The starting design is a 63-residue minibinder set against a putative response regulator from Cyanophyceae, possibly just one domain of that protein. All structures and binding outcomes here are computed predictions, not measurements.

Target: MSLSKKVLIVDDQARWRTMFKTLLGKMDLPLTISESDSIESASQLLKETTFDLAILDLRLVDEENQNLDGLVLLRNIKKKCPETKVILATAYPSKLQEQRKEADAFILKVPDEGMFDIKQFHENVKRLV

Starting binder: MTEQEKIVEEVEEELKKAKSIEEYKEIAKKGFELFKGYPIPEKLYDILSEYGSDILFKYNKLN

Predicted starting complex, target first:
């Protein structure tokens, strides 16, 4: 019996939230998608709903000013919602390299030798939901 | 305006004119090559991320 899987998208850029939602819609999987543009709204949704997958943008972490709210969110998900899988997405390939290991998958928005890899995104989502 | 900022502005002007995924990739490659040996500015990643999503949406038939 196949049940709808709940996916949370956390990204402050509306274009990327739309991109992820569109790509998920093309997978022909029974997914229910929630969106958040901030750490605060994501935290509220996580209190109200258990998600199967979260797609988190690392831009919500400001290493230079010791703002690690995105990392705290990742760690809270893993501690409080251990069944929730996490994909980290970032434009910044050199940031948070050690923290990438805490997530279930990592995706570059801006790969050095190409463009965002839609196939890899779908493979990660299929593997983790 | 620094030399770094000027280069990023020129890359962004090229991105505005890109009409295909192939053009986007060529512009991105040139942008990274202009900073070879230097730290890549975060702003370059910002504009490549923004325009990359637009170009994927327009030319990969996502809309």
């Amino acid at each position: 019996m196949s049940l709808s899987k709940k996916v949370l998208i956390v990204d402050d850029q509306a274009r990327w939230r739309t991109m992820f939602k569109t790509l998920l819609g093309k997978m022909d999987l029974p997914l229910t998608i929630s969106e958040s543009d901030s750490i605060e709204s994501a935290s509220q949704l996580l209190k109200e709903t258990t998600f199967d997958l979260a797609i988190l943008d690392l831009r919500l972490v400001d290493e230079e000013n010791q703002n690690l709210d995105g990392l705290v969110l990742l760690r809270n998900i893993k501690k409080k919602c251990p069944e929730t899988k996490v994909i980290l997405a970032t434009a910044y390939p050199s940031k948070l390299q050690e923290q990438r290991k805490e997530a279930d998958a990592f995706i570059l928005k801006v790969p050095d030798e190409g463009m965002f890899d839609i196939k890899q995104f779908h493979e990660n989502v299929k593997r983790l939901v | 305006m620094t030399e770094q900022e000027k280069i990023v502005e020129e890359v962004e002007e090229e991105l505005k004119k890109a009409k295909s995924i192939e053009e986007y990739k060529e512009i991105a490659k040139k942008g990274f090559e202009l900073f070879k040996g230097y730290p890549i500015p975060e702003k370059l990643y910002d504009i490549l991320s923004e325009y990359g999503s637009d170009i994927l949406f327009k030319y990969n038939k996502l809309n």

The binder's third helix makes most of the contact. Its E42, Y45 and D46 meet a target loop around Y92, while S49, S53, D54, L56 and F57 lie along the target helix bearing R15, W16 and M19. From the second helix, I21, Y24 and K25 rest on the target's G114 and M115. In the binder's tail, L62 reaches target M19, L23 and K26.

Every mutation is in the binder, and each mutant is compared with the baseline, the best design so far.

## Mutant 1

What does I21F+N60I+L62S do to binding?

Prediction: A steep decline. The model cannot place this mutant reliably. In the baseline, I21 rests on target M115, N60 grazes I118, and L62 covers M19, L23 and K26. A small, polar serine may leave that last patch bare, but any of the mutations could be responsible.

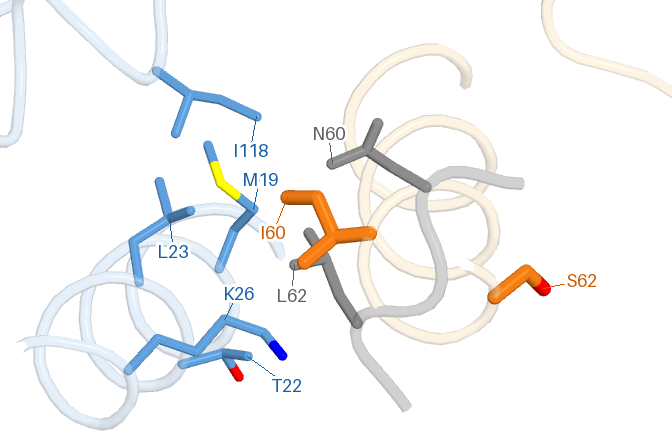
N60I and L62S near target M19, L23, K26 and I118, with old side chains gray, new ones orange and target residues blue. In every panel, a dashed line is a polar contact in that particular model; the discussion ignores those that don't recur across predictions.

## Mutant 2

If S49Y+F57L+N60Q were made, would binding suffer?

Prediction: Yes, badly, and no dependable pose emerges. Binder S49 hydrogen bonds to target W16, F57 lies against R15 and M19, and N60 is peripheral. Tyrosine may be too bulky for the serine's place, though it is not tested alone.

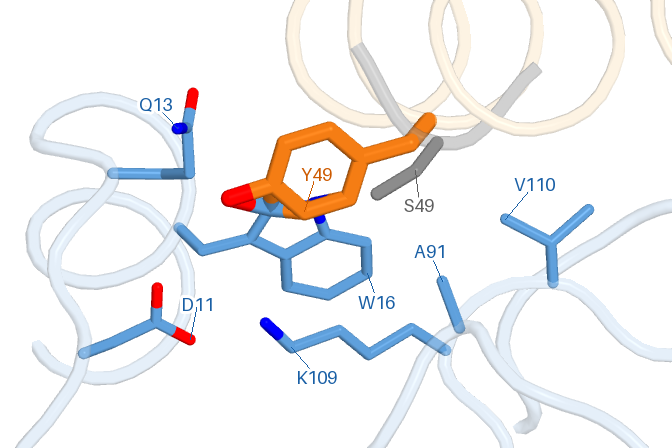
S49Y among target Q13, W16, A91 and V110.

## Mutant 3

Does S53N compromise binding?

Prediction: It doesn't; it strengthens it. Serine at this third-helix position touches only target W16. Asparagine packs against R15, W16 and M19 and hydrogen bonds to the backbone of R15, while binder E50 gains a salt bridge to that arginine. The longer side chain seems to fill spare room and bring its amide within reach of a partner. S53N joins the baseline.

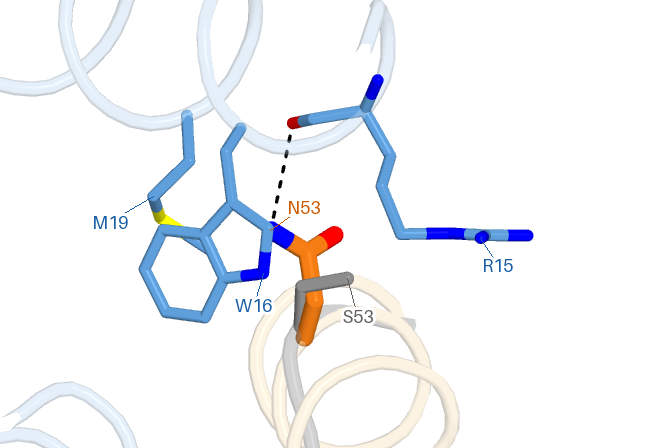
S53N beside target R15, W16 and M19.

## Mutant 4

How would you sum up the effect of E42F+F57H on binding?

Prediction: A large decline, with the binder's position left uncertain. Binder E42 leans on target Y92, and F57 now spans T18, M19 and T22. The mutant trades a charge for a hydrophobic ring at one end of the helix and makes a ring more polar at the other. Either could be costly.

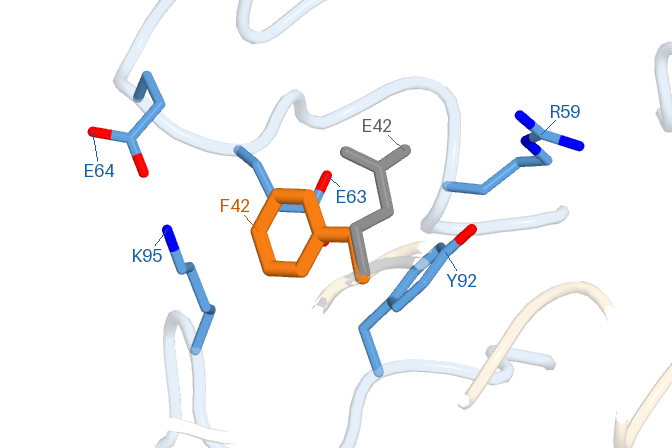
E42F laid onto the baseline pose, near target R59, E63, Y92 and K95.

## Mutant 5

Would binding suffer with S49Q?

Prediction: No, it would hold about steady. The serine's hydrogen bond to target W16 gives way to glutamine's bonds with Q13 and Y92, plus packing on A91. A flexible polar side chain apparently finds alternative partners here, with no clear net gain. The baseline keeps S49.

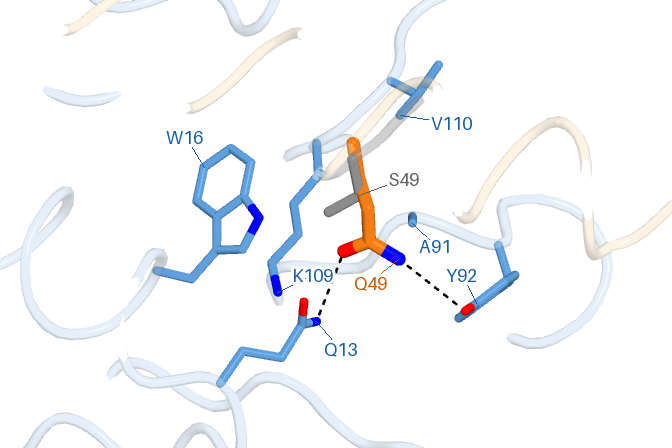
S49Q among target Q13, W16, A91 and Y92.

## Mutant 6

Is binding compromised by K25Q+E50Q+F57L?

Prediction: Yes, it is weaker. Binder K25 packs on target G114, whereas glutamine only brushes E113 and M115. Q50 still lies against R15 but, being neutral, cannot keep the salt bridge. L57 holds M19 and T22 and loses T18. Each mutation gives something up, so the cost may be shared.

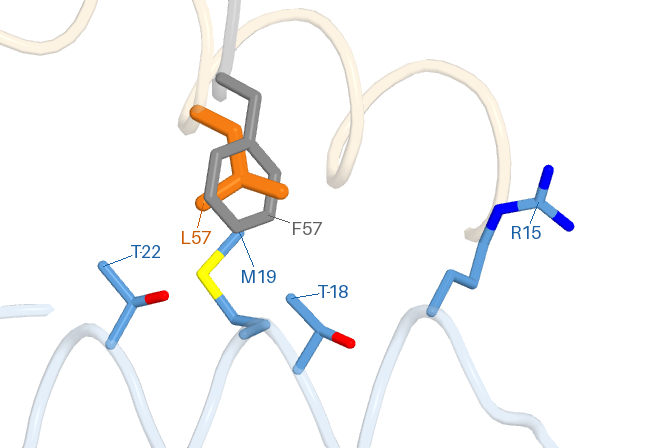
F57L opposite target R15, T18, M19 and T22.

## Mutant 7

What does A28K+N53P+N60A do to binding?

Prediction: Improvement. In the second helix, A28 has no lasting contact, but lysine reaches the backbone of target P111 and G114, where carbonyl oxygens suit its amino group. P53 keeps the packing on R15, W16 and M19 without the hydrogen bond, and A60 gives up a faint touch on I118.

Elsewhere, binder D46 settles against Y92, while F32 leaves V110 and L56 leaves F116. The lysine is a plausible source of the gain, though it is not isolated. All three mutations enter the baseline.

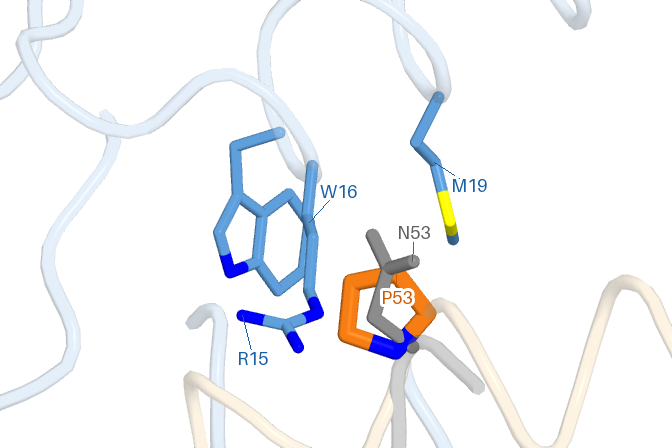
N53P beside target R15, W16 and M19.

## Mutant 8

If D46Q+P53N were made, would binding suffer?

Prediction: No, it would improve. N53 restores the hydrogen bond to the target's R15 backbone and removes a proline, which tends to strain a helix. Binder D46 bonds to and packs on Y92, whereas Q46 only skims Y92 and E63. Shedding a negative charge near E63 might offset that loss, but the two effects cannot be separated. Both mutations are carried forward.

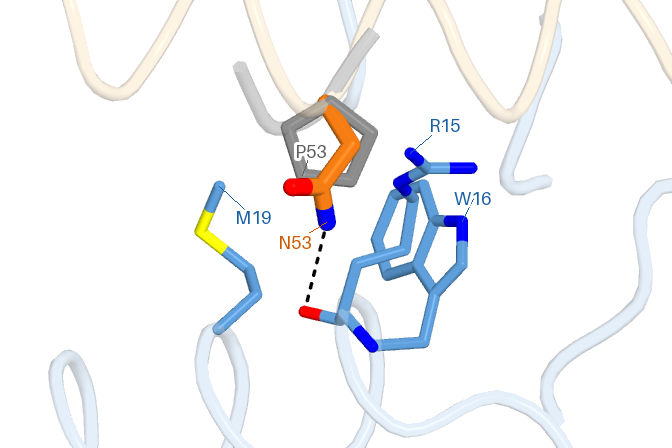
P53N beside target R15, W16 and M19.

## Mutant 9

Does S49F compromise binding?

Prediction: Yes, severely, and the model finds no convincing placement. Phenylalanine cannot replace the serine's hydrogen bond to target W16. Since glutamine is tolerated, extra length alone is an unlikely explanation. A rigid, bulky ring probably does not fit, which also agrees with the tyrosine in mutant 2.

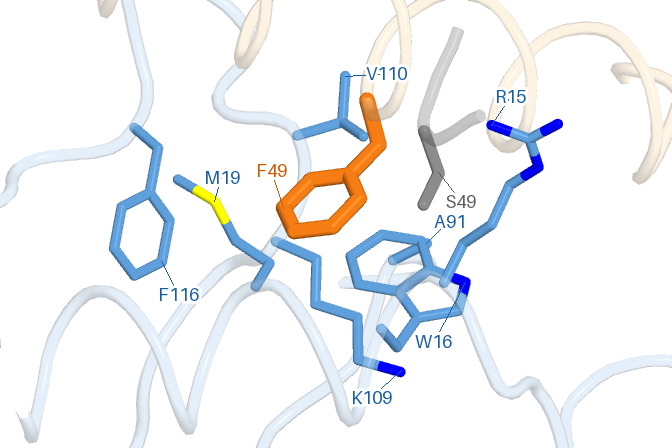
S49F among target W16, A91, K109 and V110.

## Mutant 10

What, is the consequence of N53Q+D54E+F57R for binding?

Prediction: Decline. Q53 stays on target R15 and W16 but loses M19 and the backbone hydrogen bond. E54 drops the salt bridge that aspartate makes with R15, and R57 keeps M19 but not T18 or T22. At 53 and 54, the chemistry is conserved, which suggests that side-chain length also matters to these contacts.

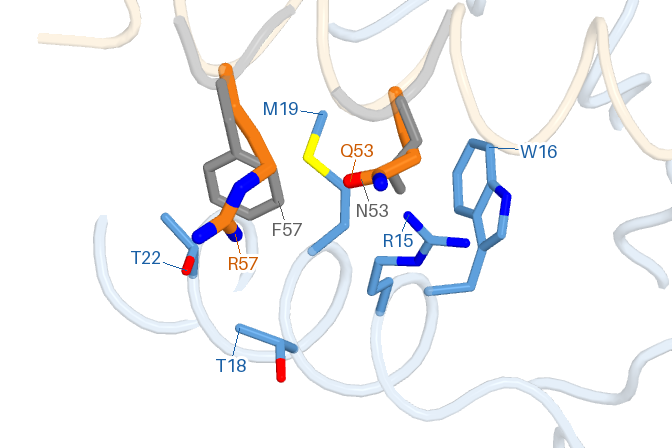
N53Q and F57R along target R15, W16, T18, M19 and T22.

## Mutant 11

Would Y24L+Q46R+N53E hurt binding?

Prediction: Yes, greatly. With no trustworthy pose, only the old contacts can guide us. The mutant removes binder Y24's ring from target M115, puts a positive charge at the lightly engaged position 46, and replaces the amide that bonds to R15's backbone with an acid. Which matters most is unclear.

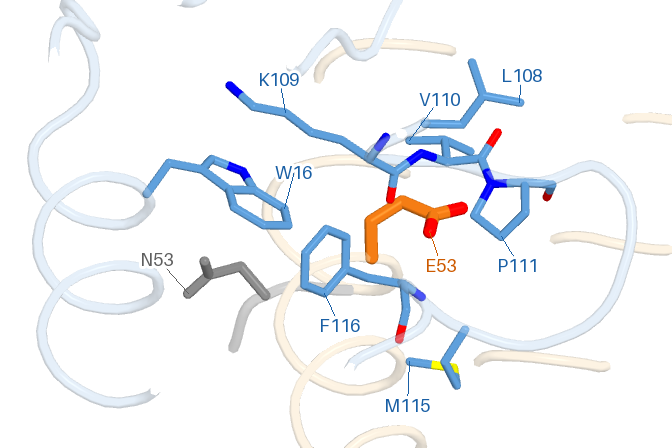
N53E laid onto the baseline pose, with target W16, V110, M115 and F116.

## Mutant 12

Is binding compromised by N53S+F57L?

Prediction: Yes, it weakens. Back at serine, position 53 touches only target W16, and L57 loses T18. Binder D54 gains some packing on R15, evidently too little to compensate. The result agrees with mutant 3's preference for asparagine over serine, though leucine may contribute.

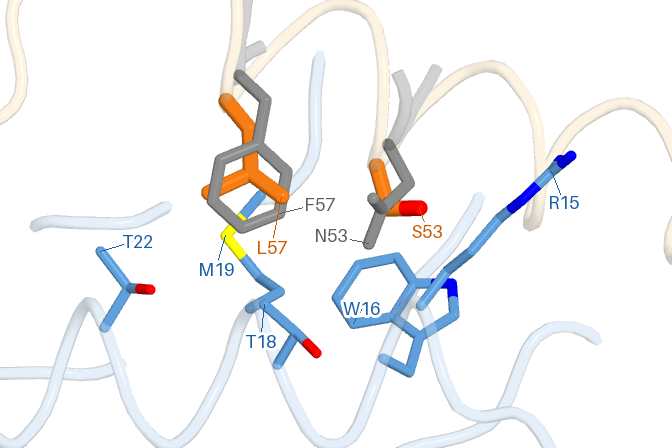
N53S and F57L facing target R15, W16, T18, M19 and T22.

## Mutant 13

In brief, what happens to binding with K25E+Y45V+L56P?

Prediction: A sharp decline, and no reliable complex forms in the model. Binder Y45 spreads across target A91, Y92, P93 and V110, more surface than valine is likely to cover. Proline replaces L56, which nestles against M19, M115 and F116, and may distort the helix. K25E reverses a charge beside G114 and M115. Each is a credible cause.

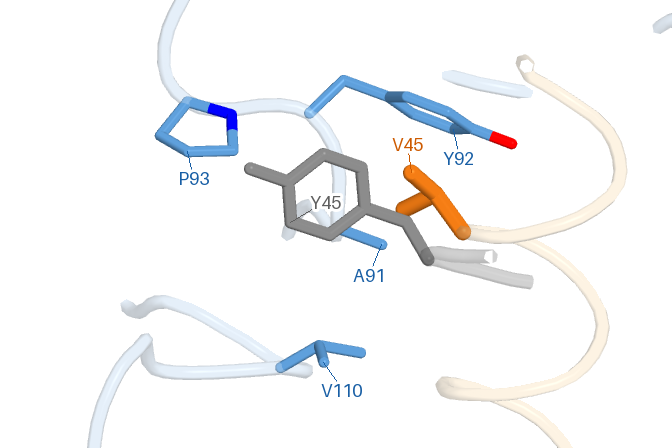
Y45V against target A91, Y92, P93 and V110.

## Mutant 14

If K25N+N53E+F57I were made, would binding suffer?

Prediction: Yes, heavily. N25 retains target G114 but loses M115, and I57 retains only M19. E53 still packs on R15, W16 and M19, yet the backbone hydrogen bond is gone. A carboxylate cannot donate to a carbonyl as an amide can, and burying its charge may add to the cost.

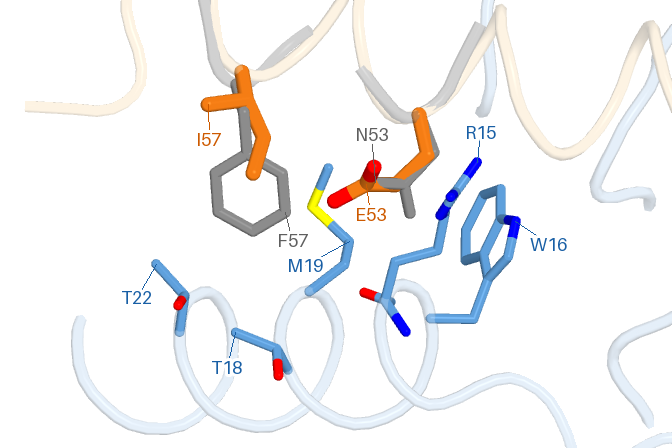
N53E and F57I along target R15, W16, T18, M19 and T22.

## Mutant 15

Does N53G+L62E compromise binding?

Prediction: Yes, by a wide margin. Lacking a side chain, G53 hardly meets target W16 and M19. In the tail, L62 packs on M19 and L23 and makes a backbone hydrogen bond with K26, whereas glutamate merely grazes K26. Binder S49 gains a bond to Q13 and D54 packs on R15, but these apparently cannot repay the lost hydrophobic cover.

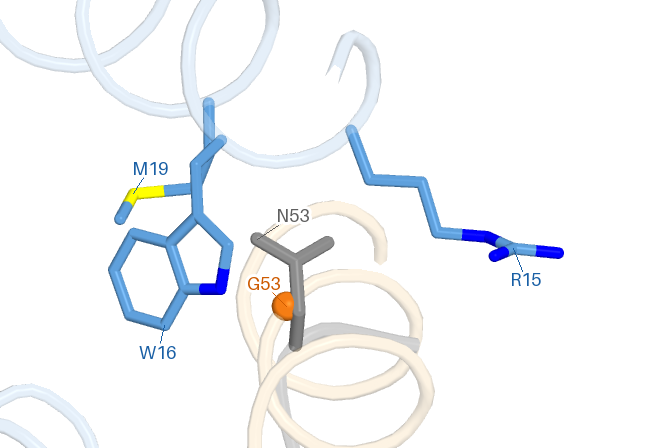
N53G beside target R15, W16 and M19.

## Mutant 16

How would you sum up the effect of Y24L+E42V+Q46R on binding?

Prediction: A large decline, with no pose to rely on. In this baseline, binder E42 packs on target Y92 and forms a salt bridge with R59, despite the like charge of E63 nearby. Valine cannot make that bridge, and R46 might repel R59. Y24L, over M115, recurs with Q46R from mutant 11, so that pair is also suspect.

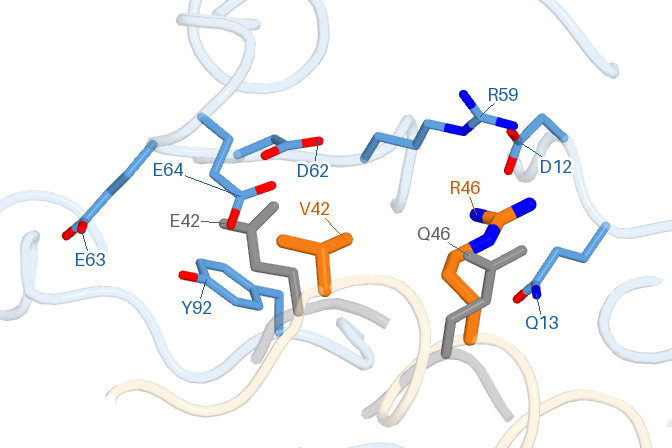
E42V and Q46R near target R59, E63 and Y92.

## Mutant 17

Would binding suffer with F57L alone?

Prediction: Yes, it would. Phenylalanine spans target T18, M19 and T22, while leucine here reaches only M19. This isolates a mutation seen earlier only in combinations. Hydrophobicity alone seems insufficient, and the ring's breadth probably matters for covering this face of the target helix.

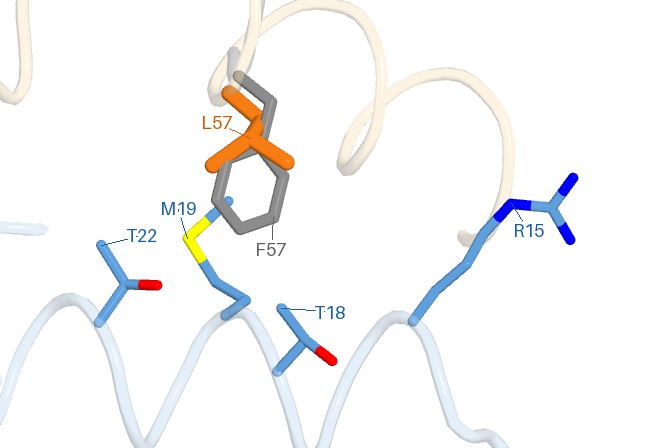
F57L opposite target R15, T18, M19 and T22.

## Mutant 18

Is binding compromised by L56W+L62F?

Prediction: Yes, drastically. W56 keeps target M19 but trades M115 and F116 for L23 and I118. F62 touches only K26, losing M19, L23 and the backbone hydrogen bond. The tryptophan may be too large for leucine's niche and crowd the tail aside, though neither mutation is tested alone.

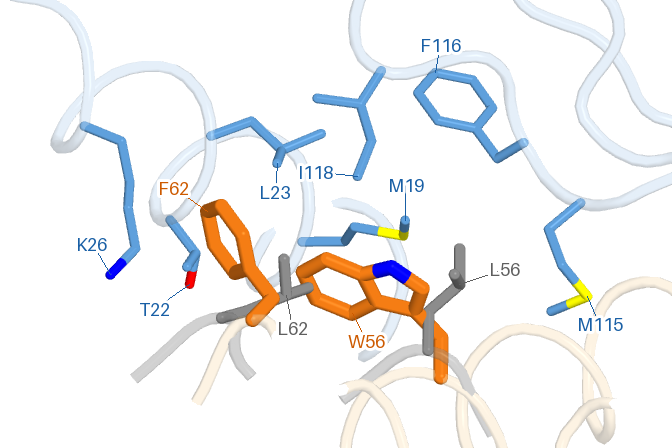
L56W and L62F among target M19, L23, K26, M115, F116 and I118.

## The best design

The best design is mutant 8, which differs from the start by A28K+D46Q+S53N+N60A. It is predicted to bind far better than the starting design, and its interface is modelled with confidence.

Its sequence: MTEQEKIVEEVEEELKKAKSIEEYKEIKKKGFELFKGYPIPEKLYQILSEYGNDILFKYAKLN

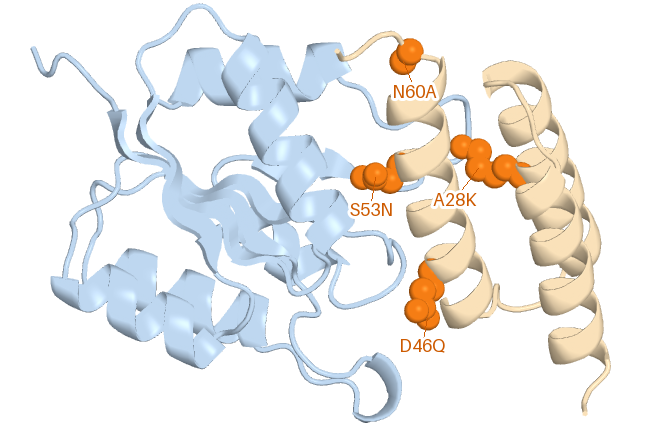
The whole final complex, with the target pale blue, the binder pale orange and side chains that differ from the start as orange spheres.

## What this target wants

The predictions favor a binder helix fitted closely against target R15, W16 and M19. The clearest evidence comes from single mutations: asparagine at 53 to pack and bond to the backbone, phenylalanine at 57 to span T18, M19 and T22, and a polar, nonaromatic serine or glutamine at 49.

Support for the rest comes from contacts and combined mutations, so it is less certain. The favored design keeps leucines at 56 and 62 around target M19, Y45 across the Y92 loop, and I21, Y24, K25 and I55 on M115. Its K28 reaches the backbone of P111 and G114. Acidic E50 and D54 pair with R15, and E42 with R59.

The predictions argue against aromatic rings at 49 and against trading away the phenylalanine at 57. More tentatively, they disfavor glycine or an acid at 53, polar residues at 62, and enlarging both leucines together. Side chains that match the available space and backbone partners fare better than added bulk.